User: One feature of this site is a phenylalanine in a loop of the target, a RuvC-like resolvase from Appavirus. How does the 88-residue minibinder meet it?

The target sequence is: MSTSLGLDLSMTSTGVAAVTPRPRFGIVARVTRAIKSKPAPVAERTPNVRARRLGEIVREIERDVKSHRPDVAVVESPVPNRRMKSAMLLERGAIYWATLNMLDYYGIPIYECAPTQRALWATGNGSADKMSVAASMVAEHGIEFETDDECDAFVLALIGLSLLNPARDTLAHRQDVVAALAAQHKEITK

The starting binder is: MFNYKEDVKELIEIFDEYQKAPDEKEKKKIFKQIEAILKRYLKQGKLDEKHIDKMIKEAEKQGKDPKNKSAAEELIKVLNIFKKKLKS

Predicted structure:
Amino acid sequence: MSTSLGLDLSMTSTGVAAVTPRPRFGIVARVTRAIKSKPAPVAERTPNVRARRLGEIVREIERDVKSHRPDVAVVESPVPNRRMKSAMLLERGAIYWATLNMLDYYGIPIYECAPTQRALWATGNGSADKMSVAASMVAEHGIEFETDDECDAFVLALIGLSLLNPARDTLAHRQDVVAALAAQHKEITK
Amino acid sequence: MFNYKEDVKELIEIFDEYQKAPDEKEKKKIFKQIEAILKRYLKQGKLDEKHIDKMIKEAEKQGKDPKNKSAAEELIKVLNIFKKKLKS
Repeated sequence: MSTSLGLDLSMTSTGVAAVTPRPRFGIVARVTRAIKSKPAPVAERTPNVRARRLGEIVREIERDVKSHRPDVAVVESPVPNRRMKSAMLLERGAIYWATLNMLDYYGIPIYECAPTQRALWATGNGSADKMSVAASMVAEHGIEFETDDECDAFVLALIGLSLLNPARDTLAHRQDVVAALAAQHKEITK
Repeated sequence: MFNYKEDVKELIEIFDEYQKAPDEKEKKKIFKQIEAILKRYLKQGKLDEKHIDKMIKEAEKQGKDPKNKSAAEELIKVLNIFKKKLKS
């Protein structure tokens, strides 16, 4: 029985989903949650406090990895914003690479998915807003989420199931996204 | 298509995951998904009281295995709720 992990990384609200296909009952989400983290007051943001905050988030994700033993992980790629402050970019890079390093330690194949690829897979429209993506997931799977981050993580996890078994996707736009991600791994070794 | 042995086996596995969830918030989310799955299954299968009774009987059988007992008991409780709703 295969399990896919989807991750929408953020210092303030990381979306996590672990999903499993069931032959008789379709997709079951074993976990859907948002890891919330509030930054310390500005006067208290020492390097150690910032490091502990980052480590706490990664350890929460690691708990889910240990509990569910995913066969694949799909992580949403950070997309730089030209107006983003350097400190924010550094934090996004830090959580991203710390998480990938942890996943690799467990031998989990990692795929990177752009936000537009996630939206395209879910809805057929790479520019779809969060509401449209959530509506598609309710319509297709009957699953509602408390937050957009959880929904995005769920879509990423579904893409991971399709990476494990491409025959799951019959829609051309989904096949295209899965093929693009699969190209990140020319051969399956790890 | 009804394969009571395999259907009940999968449901017991799903209820086992529900019982092992780390906190009450996550359990609530999993339980909502279980309810949605069961409703969809019953609707697709055009289930009646007889089908639910067969599932309960199979769950009792598989619940004799100690590793399945707690999850099977939970499944039986939920199936009885659906059975009562059908007898309206």

Expert: That residue, target F25, lies against binder helices 1 and 2. Helix 1 also meets target R22 and R24, while helix 2 crosses a strand and reaches target E146 and E150. All structures and outcomes here are computational predictions, and none comes from an assay.

User: What does the binder mutation F15M do?

Expert: It gives a predicted loss, with no reliable placement on the target. F15, in helix 1, has no stable target contact, so the interface does not explain this. Its ring may support the binder's own fold.

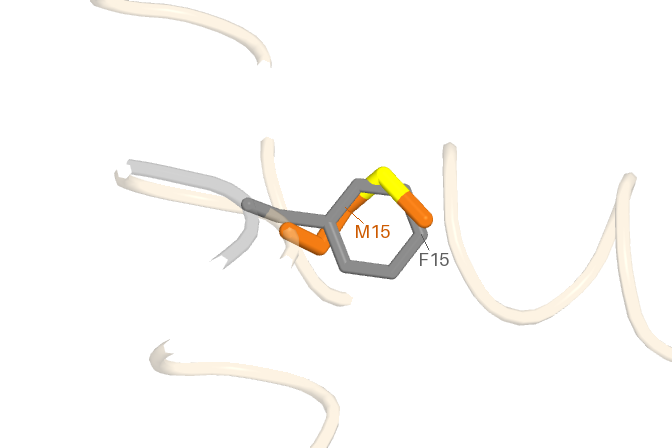
F15M, with no target residue near enough to draw; close-ups show old side chains in gray, new ones in orange and target residues in blue. Here and below, any dashes link polar atoms that lie close in one sampled model; the discussion ignores those that don't recur across predictions.

User: And E10L/E13D?

Expert: This design is expected to be a weaker binder, and its position is uncertain. In helix 1, E10 hydrogen-bonds to the backbone of target R24, and E13 forms a salt bridge with target R22. Leucine cannot make that hydrogen bond and aspartate has less reach, so either could be responsible.

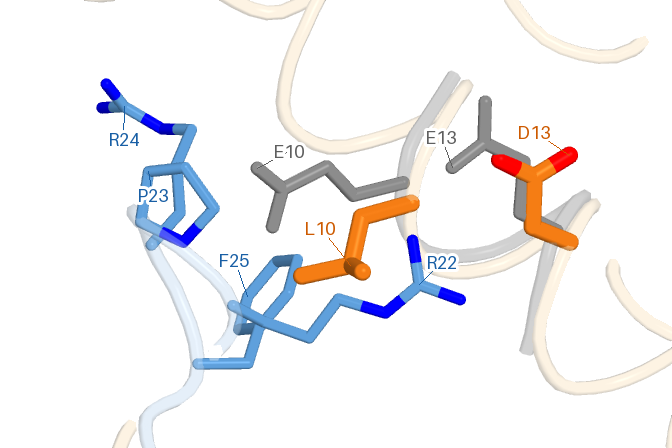
E10L/E13D beside target R22, P23, R24 and F25.

User: How does D7Q/Q33M fare?

Expert: The modelled interface deteriorates, leaving no dependable arrangement. Binder D7 pairs with target R24, while Q33 in helix 2 hydrogen-bonds to the backbone of target A29. The mutations remove a charge and an amide, and their effects cannot be separated.

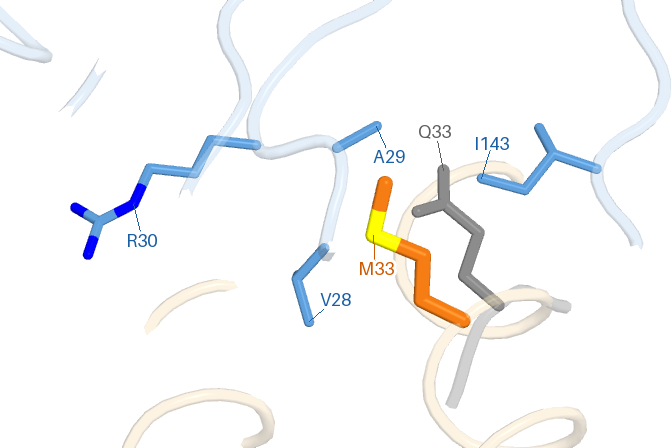
Q33M near target V28, A29, R30 and I143.

User: What about N3Q?

Expert: A loss is predicted, along with uncertain docking. Binder N3 only grazes target R24, so the contacts offer little explanation for why a longer amide does worse.

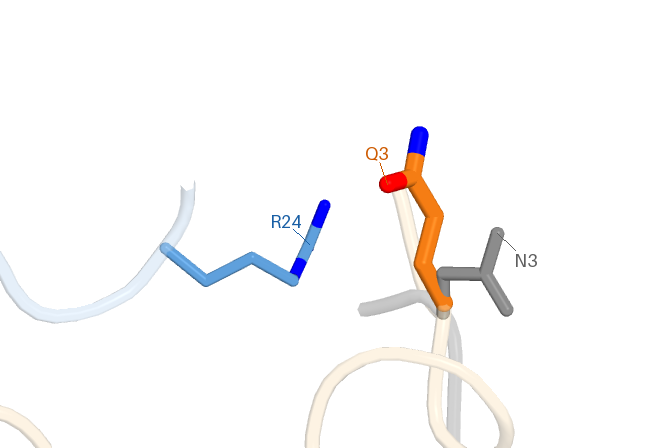
N3Q beside target R24.

User: What happens with E26Q?

Expert: The modelled interface improves, and this design becomes the current lead. In helix 2, E26 rests against target V31, whereas Q26 hydrogen-bonds to the backbone of target T32. Shedding a negative charge may suit this stretch of strand, and the amide can also donate a hydrogen bond.

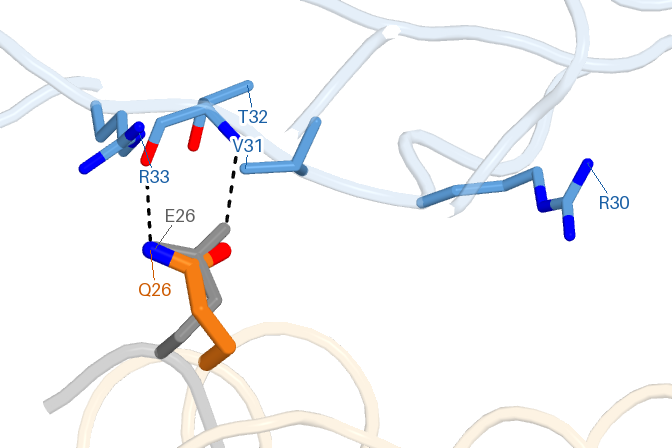
E26Q alongside target R30, V31, T32 and R33.

User: Suppose E13H/E17R is added to that?

Expert: The predicted loss is large, and the binder has no settled position. Both helix 1 glutamates form salt bridges with target R22, and E17 also pairs with target R30. Removing them while bringing a positive charge toward those arginines plausibly causes repulsion.

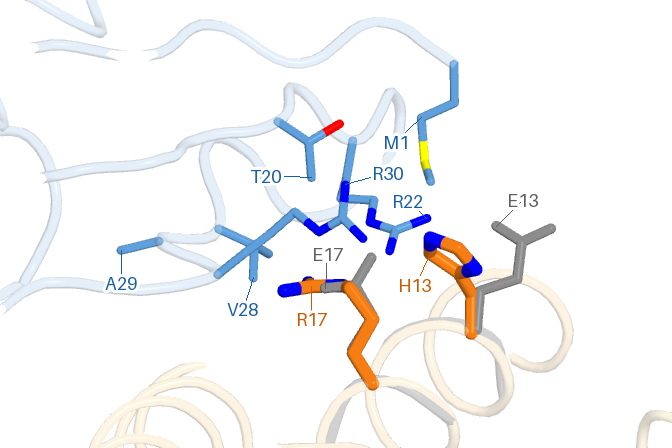
E13H/E17R near target R22, V28 and R30.

User: And L11K/K32G?

Expert: This is expected to be a much weaker binder, with no trustworthy pose. Binder L11 lies against target F25, while K32 just brushes target E144. Lysine puts a charge at a hydrophobic contact, and glycine may loosen helix 2. Either could matter.

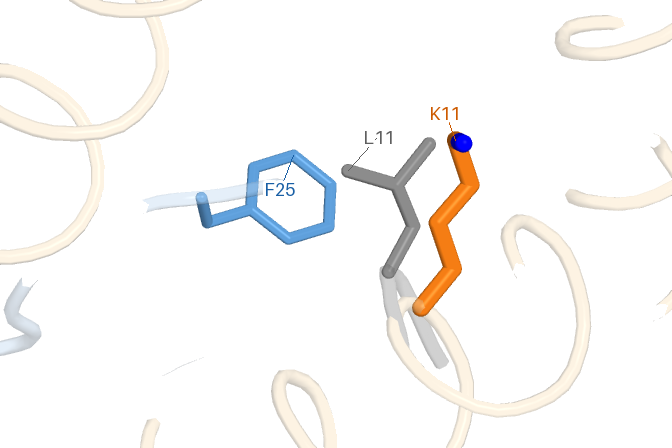
L11K beside target F25.

User: What comes of D7A/K29M?

Expert: The modelled interface deteriorates sharply and cannot be resolved with confidence. Binder D7 pairs with target R24. K29, in helix 2, hydrogen-bonds to the target's T32 backbone and forms a salt bridge with its E150. Neither replacement can make these polar contacts, though the blame cannot be divided.

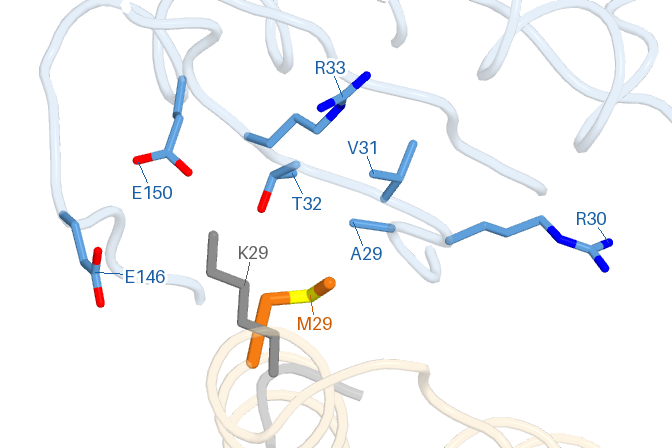
K29M near target T32, E146 and E150.

User: How about E10D/R40L?

Expert: A large loss is predicted, and the placement becomes doubtful. In the current lead, E10 hydrogen-bonds to the backbone of target R24 and F25, while R40 in helix 2 hardly reaches that phenylalanine. Aspartate may be too short for those bonds, but R40L could contribute too.

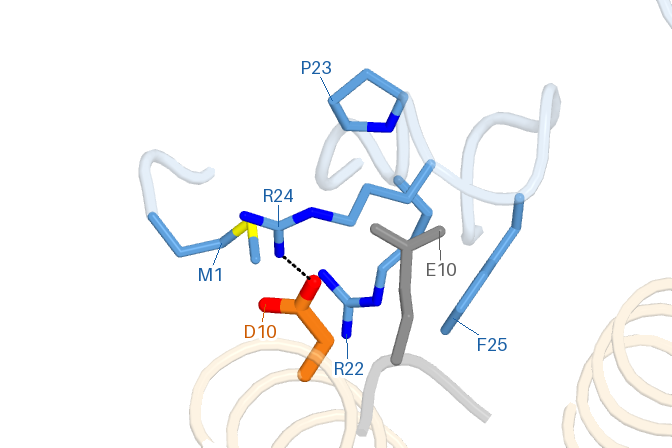
E10D beside target R22, P23, R24 and F25.

User: What does K29S do alone?

Expert: It is expected to make a far weaker binder, without a clear docking position. Serine lacks the length and charge with which lysine links the target's T32 backbone and E150. This single mutation suggests that K29 is an anchor, which also fits the result for D7A/K29M.

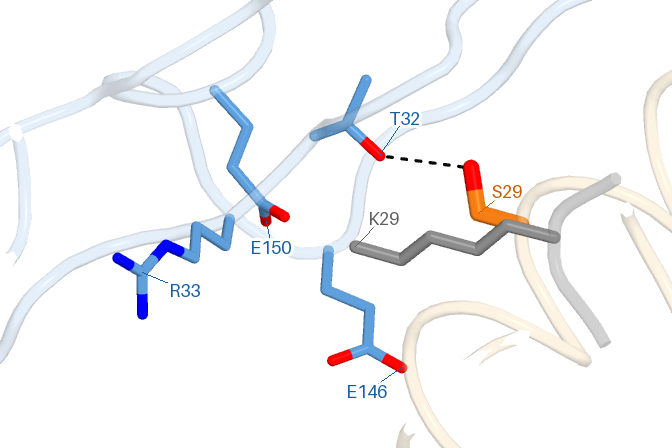
K29S near target T32, R33, E146 and E150.

User: And E6N/L11W?

Expert: The prediction is a loss, again with an unreliable pose. In helix 1, E6 touches target R24 and L11 touches target F25. Tryptophan may crowd the phenylalanine, or asparagine may give up a useful attraction to the arginine.

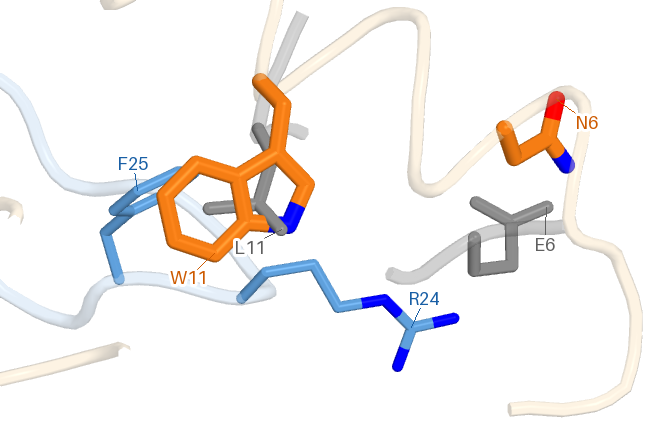
E6N/L11W beside target R24 and F25.

User: What is the outcome for I14D/K25R?

Expert: The modelled interface deteriorates greatly, and no convincing arrangement emerges. Binder I14 sits against target V28, and binder K25 pairs with target E146. Arginine keeps the positive charge, so aspartate at a hydrophobic contact is the likelier cause, although it is not tested alone.

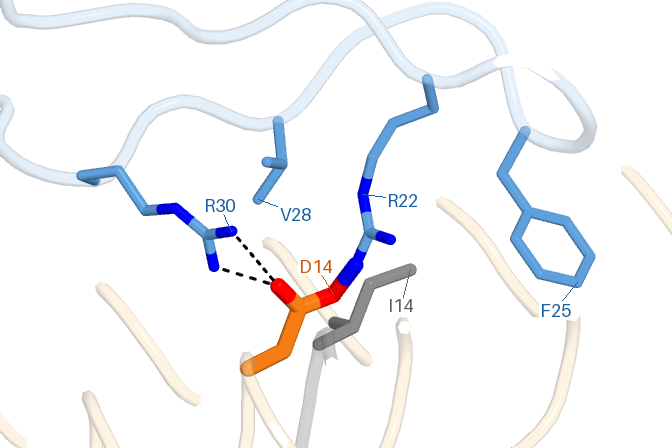
I14D among target R22, F25, V28 and R30.

User: How does D7L/Q26M do?

Expert: It is expected to be a stronger binder and becomes the current lead. L7 gives up the salt bridge to target R24 and nestles against that residue and target F25. M26 trades the backbone hydrogen bond for contact with target V31. Meanwhile, binder Q33 leaves target A29, touches F25 and hydrogen-bonds to the backbone of target I27 and H141, while binder E10 loses its packing against F25. Added hydrophobic contact may outweigh the lost polar bonds, but neither mutation can take sole credit.

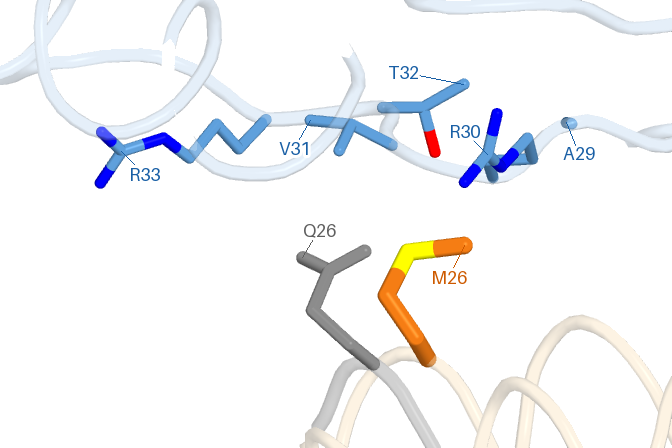
Q26M alongside target A29, R30, V31 and T32.

User: What about E17L/K25Y?

Expert: The pair brings a predicted gain and is carried forward. L17 lies along target R30, replacing salt bridges to that arginine and R22. Binder Y25 leans on target E146, which the lysine only skims in the preceding lead. Binder Q33 also gains contact with target G142, while E10 loses touch with target P23. Charged side chains have nonpolar stems, which may be why leucine and tyrosine suit these spots.

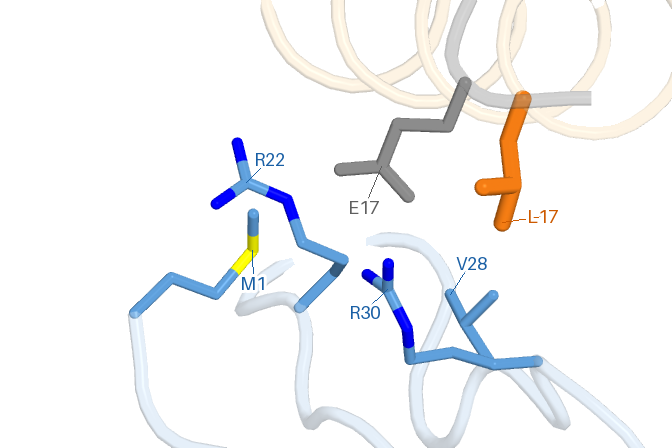
E17L near target R22, V28 and R30.

User: And Y18R/Q33H?

Expert: This design is expected to bind far more weakly, and its pose is unclear. Y18, in helix 1, hydrogen-bonds to the backbone of target A29, while Q33 bridges the backbone of target I27 and H141. Histidine may not reproduce that geometry, and arginine adds positive charge to a helix facing target arginines. Either could explain it.

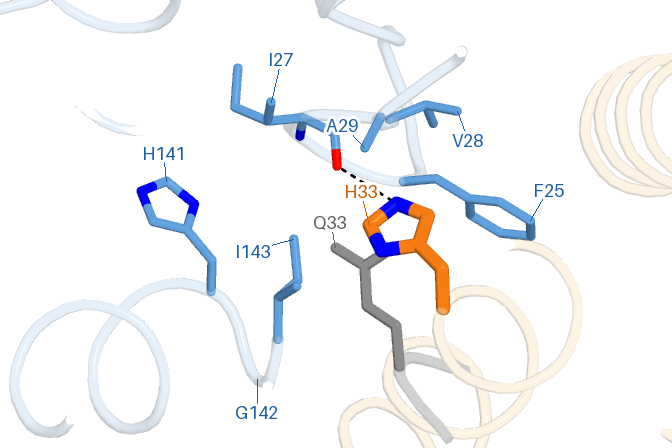
Q33H among target F25, I27, H141, G142 and I143.

User: What does N3W/K39T do?

Expert: The modelled interface improves, and both mutations are kept. W3 lies against target R24, which asparagine scarcely reaches. Binder position 39 has no lasting target contact before or after. Salt bridges appear from binder E6 to target R24 and from binder E13 to target R30, while M26 loses a contact with target T32. A broad aromatic ring may suit the arginine in a way the glutamine of N3Q cannot, though K39T might also help indirectly.

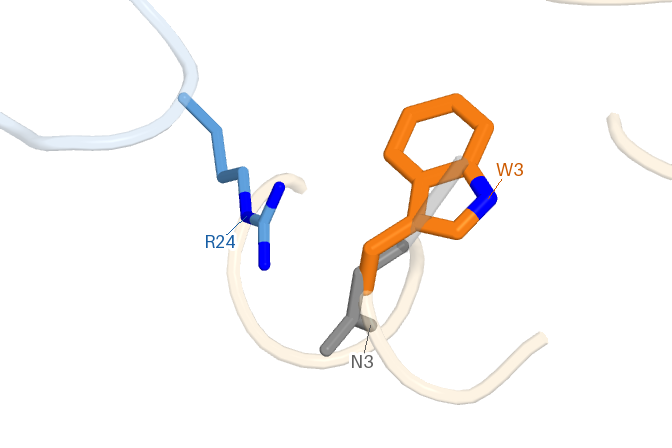
N3W beside target R24.

User: Which design is best overall?

Expert: That last one, carrying N3W/D7L/E17L/K25Y/E26M/K39T. It is expected to be a much stronger binder than the start, and its interface is modelled with confidence.

Its sequence is: MFWYKELVKELIEIFDLYQKAPDEYMKKKIFKQIEAILTRYLKQGKLDEKHIDKMIKEAEKQGKDPKNKSAAEELIKVLNIFKKKLKS

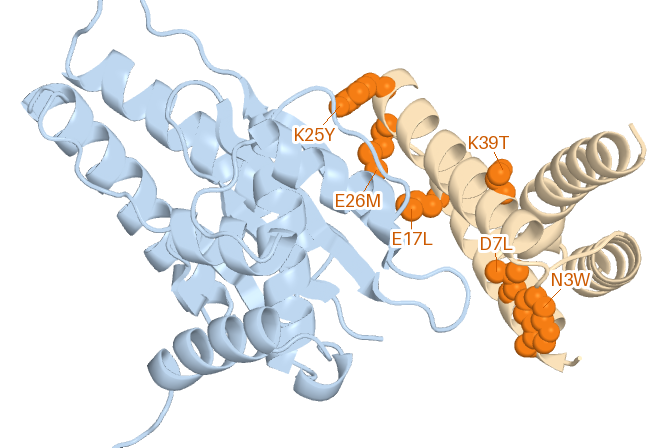
The final complex, with the target in pale blue, the binder in pale orange and side chains that differ from the start as orange spheres.

User: So what does this target want from a binder?

Expert: The predictions favor a hydrophobic cradle around target F25, formed by binder L7, L11, I14, I34 and I37. Around the target's arginines they favor a mixture: W3 and L7 cover R24 and L17 lies on R30, while E6 and E13 supply salt bridges and E10 reaches the loop backbone.

On helix 2, they favor a long, positive side chain at position 29, where lysine joins target T32 and E150, and glutamine at 33 for backbone hydrogen bonds. Uncharged residues suit position 26 near target V31. Binder Y25 fits against target E146 and, in the final model, hydrogen-bonds to E150.

The predictions argue against shortening binder K29, and against the lone mutations F15M and N3Q. Less certainly, because the evidence comes from paired mutations, they discourage charges at binder positions 11 and 14, extra bulk at 11, positive charge facing the target's arginines, and replacing E10 or Q33.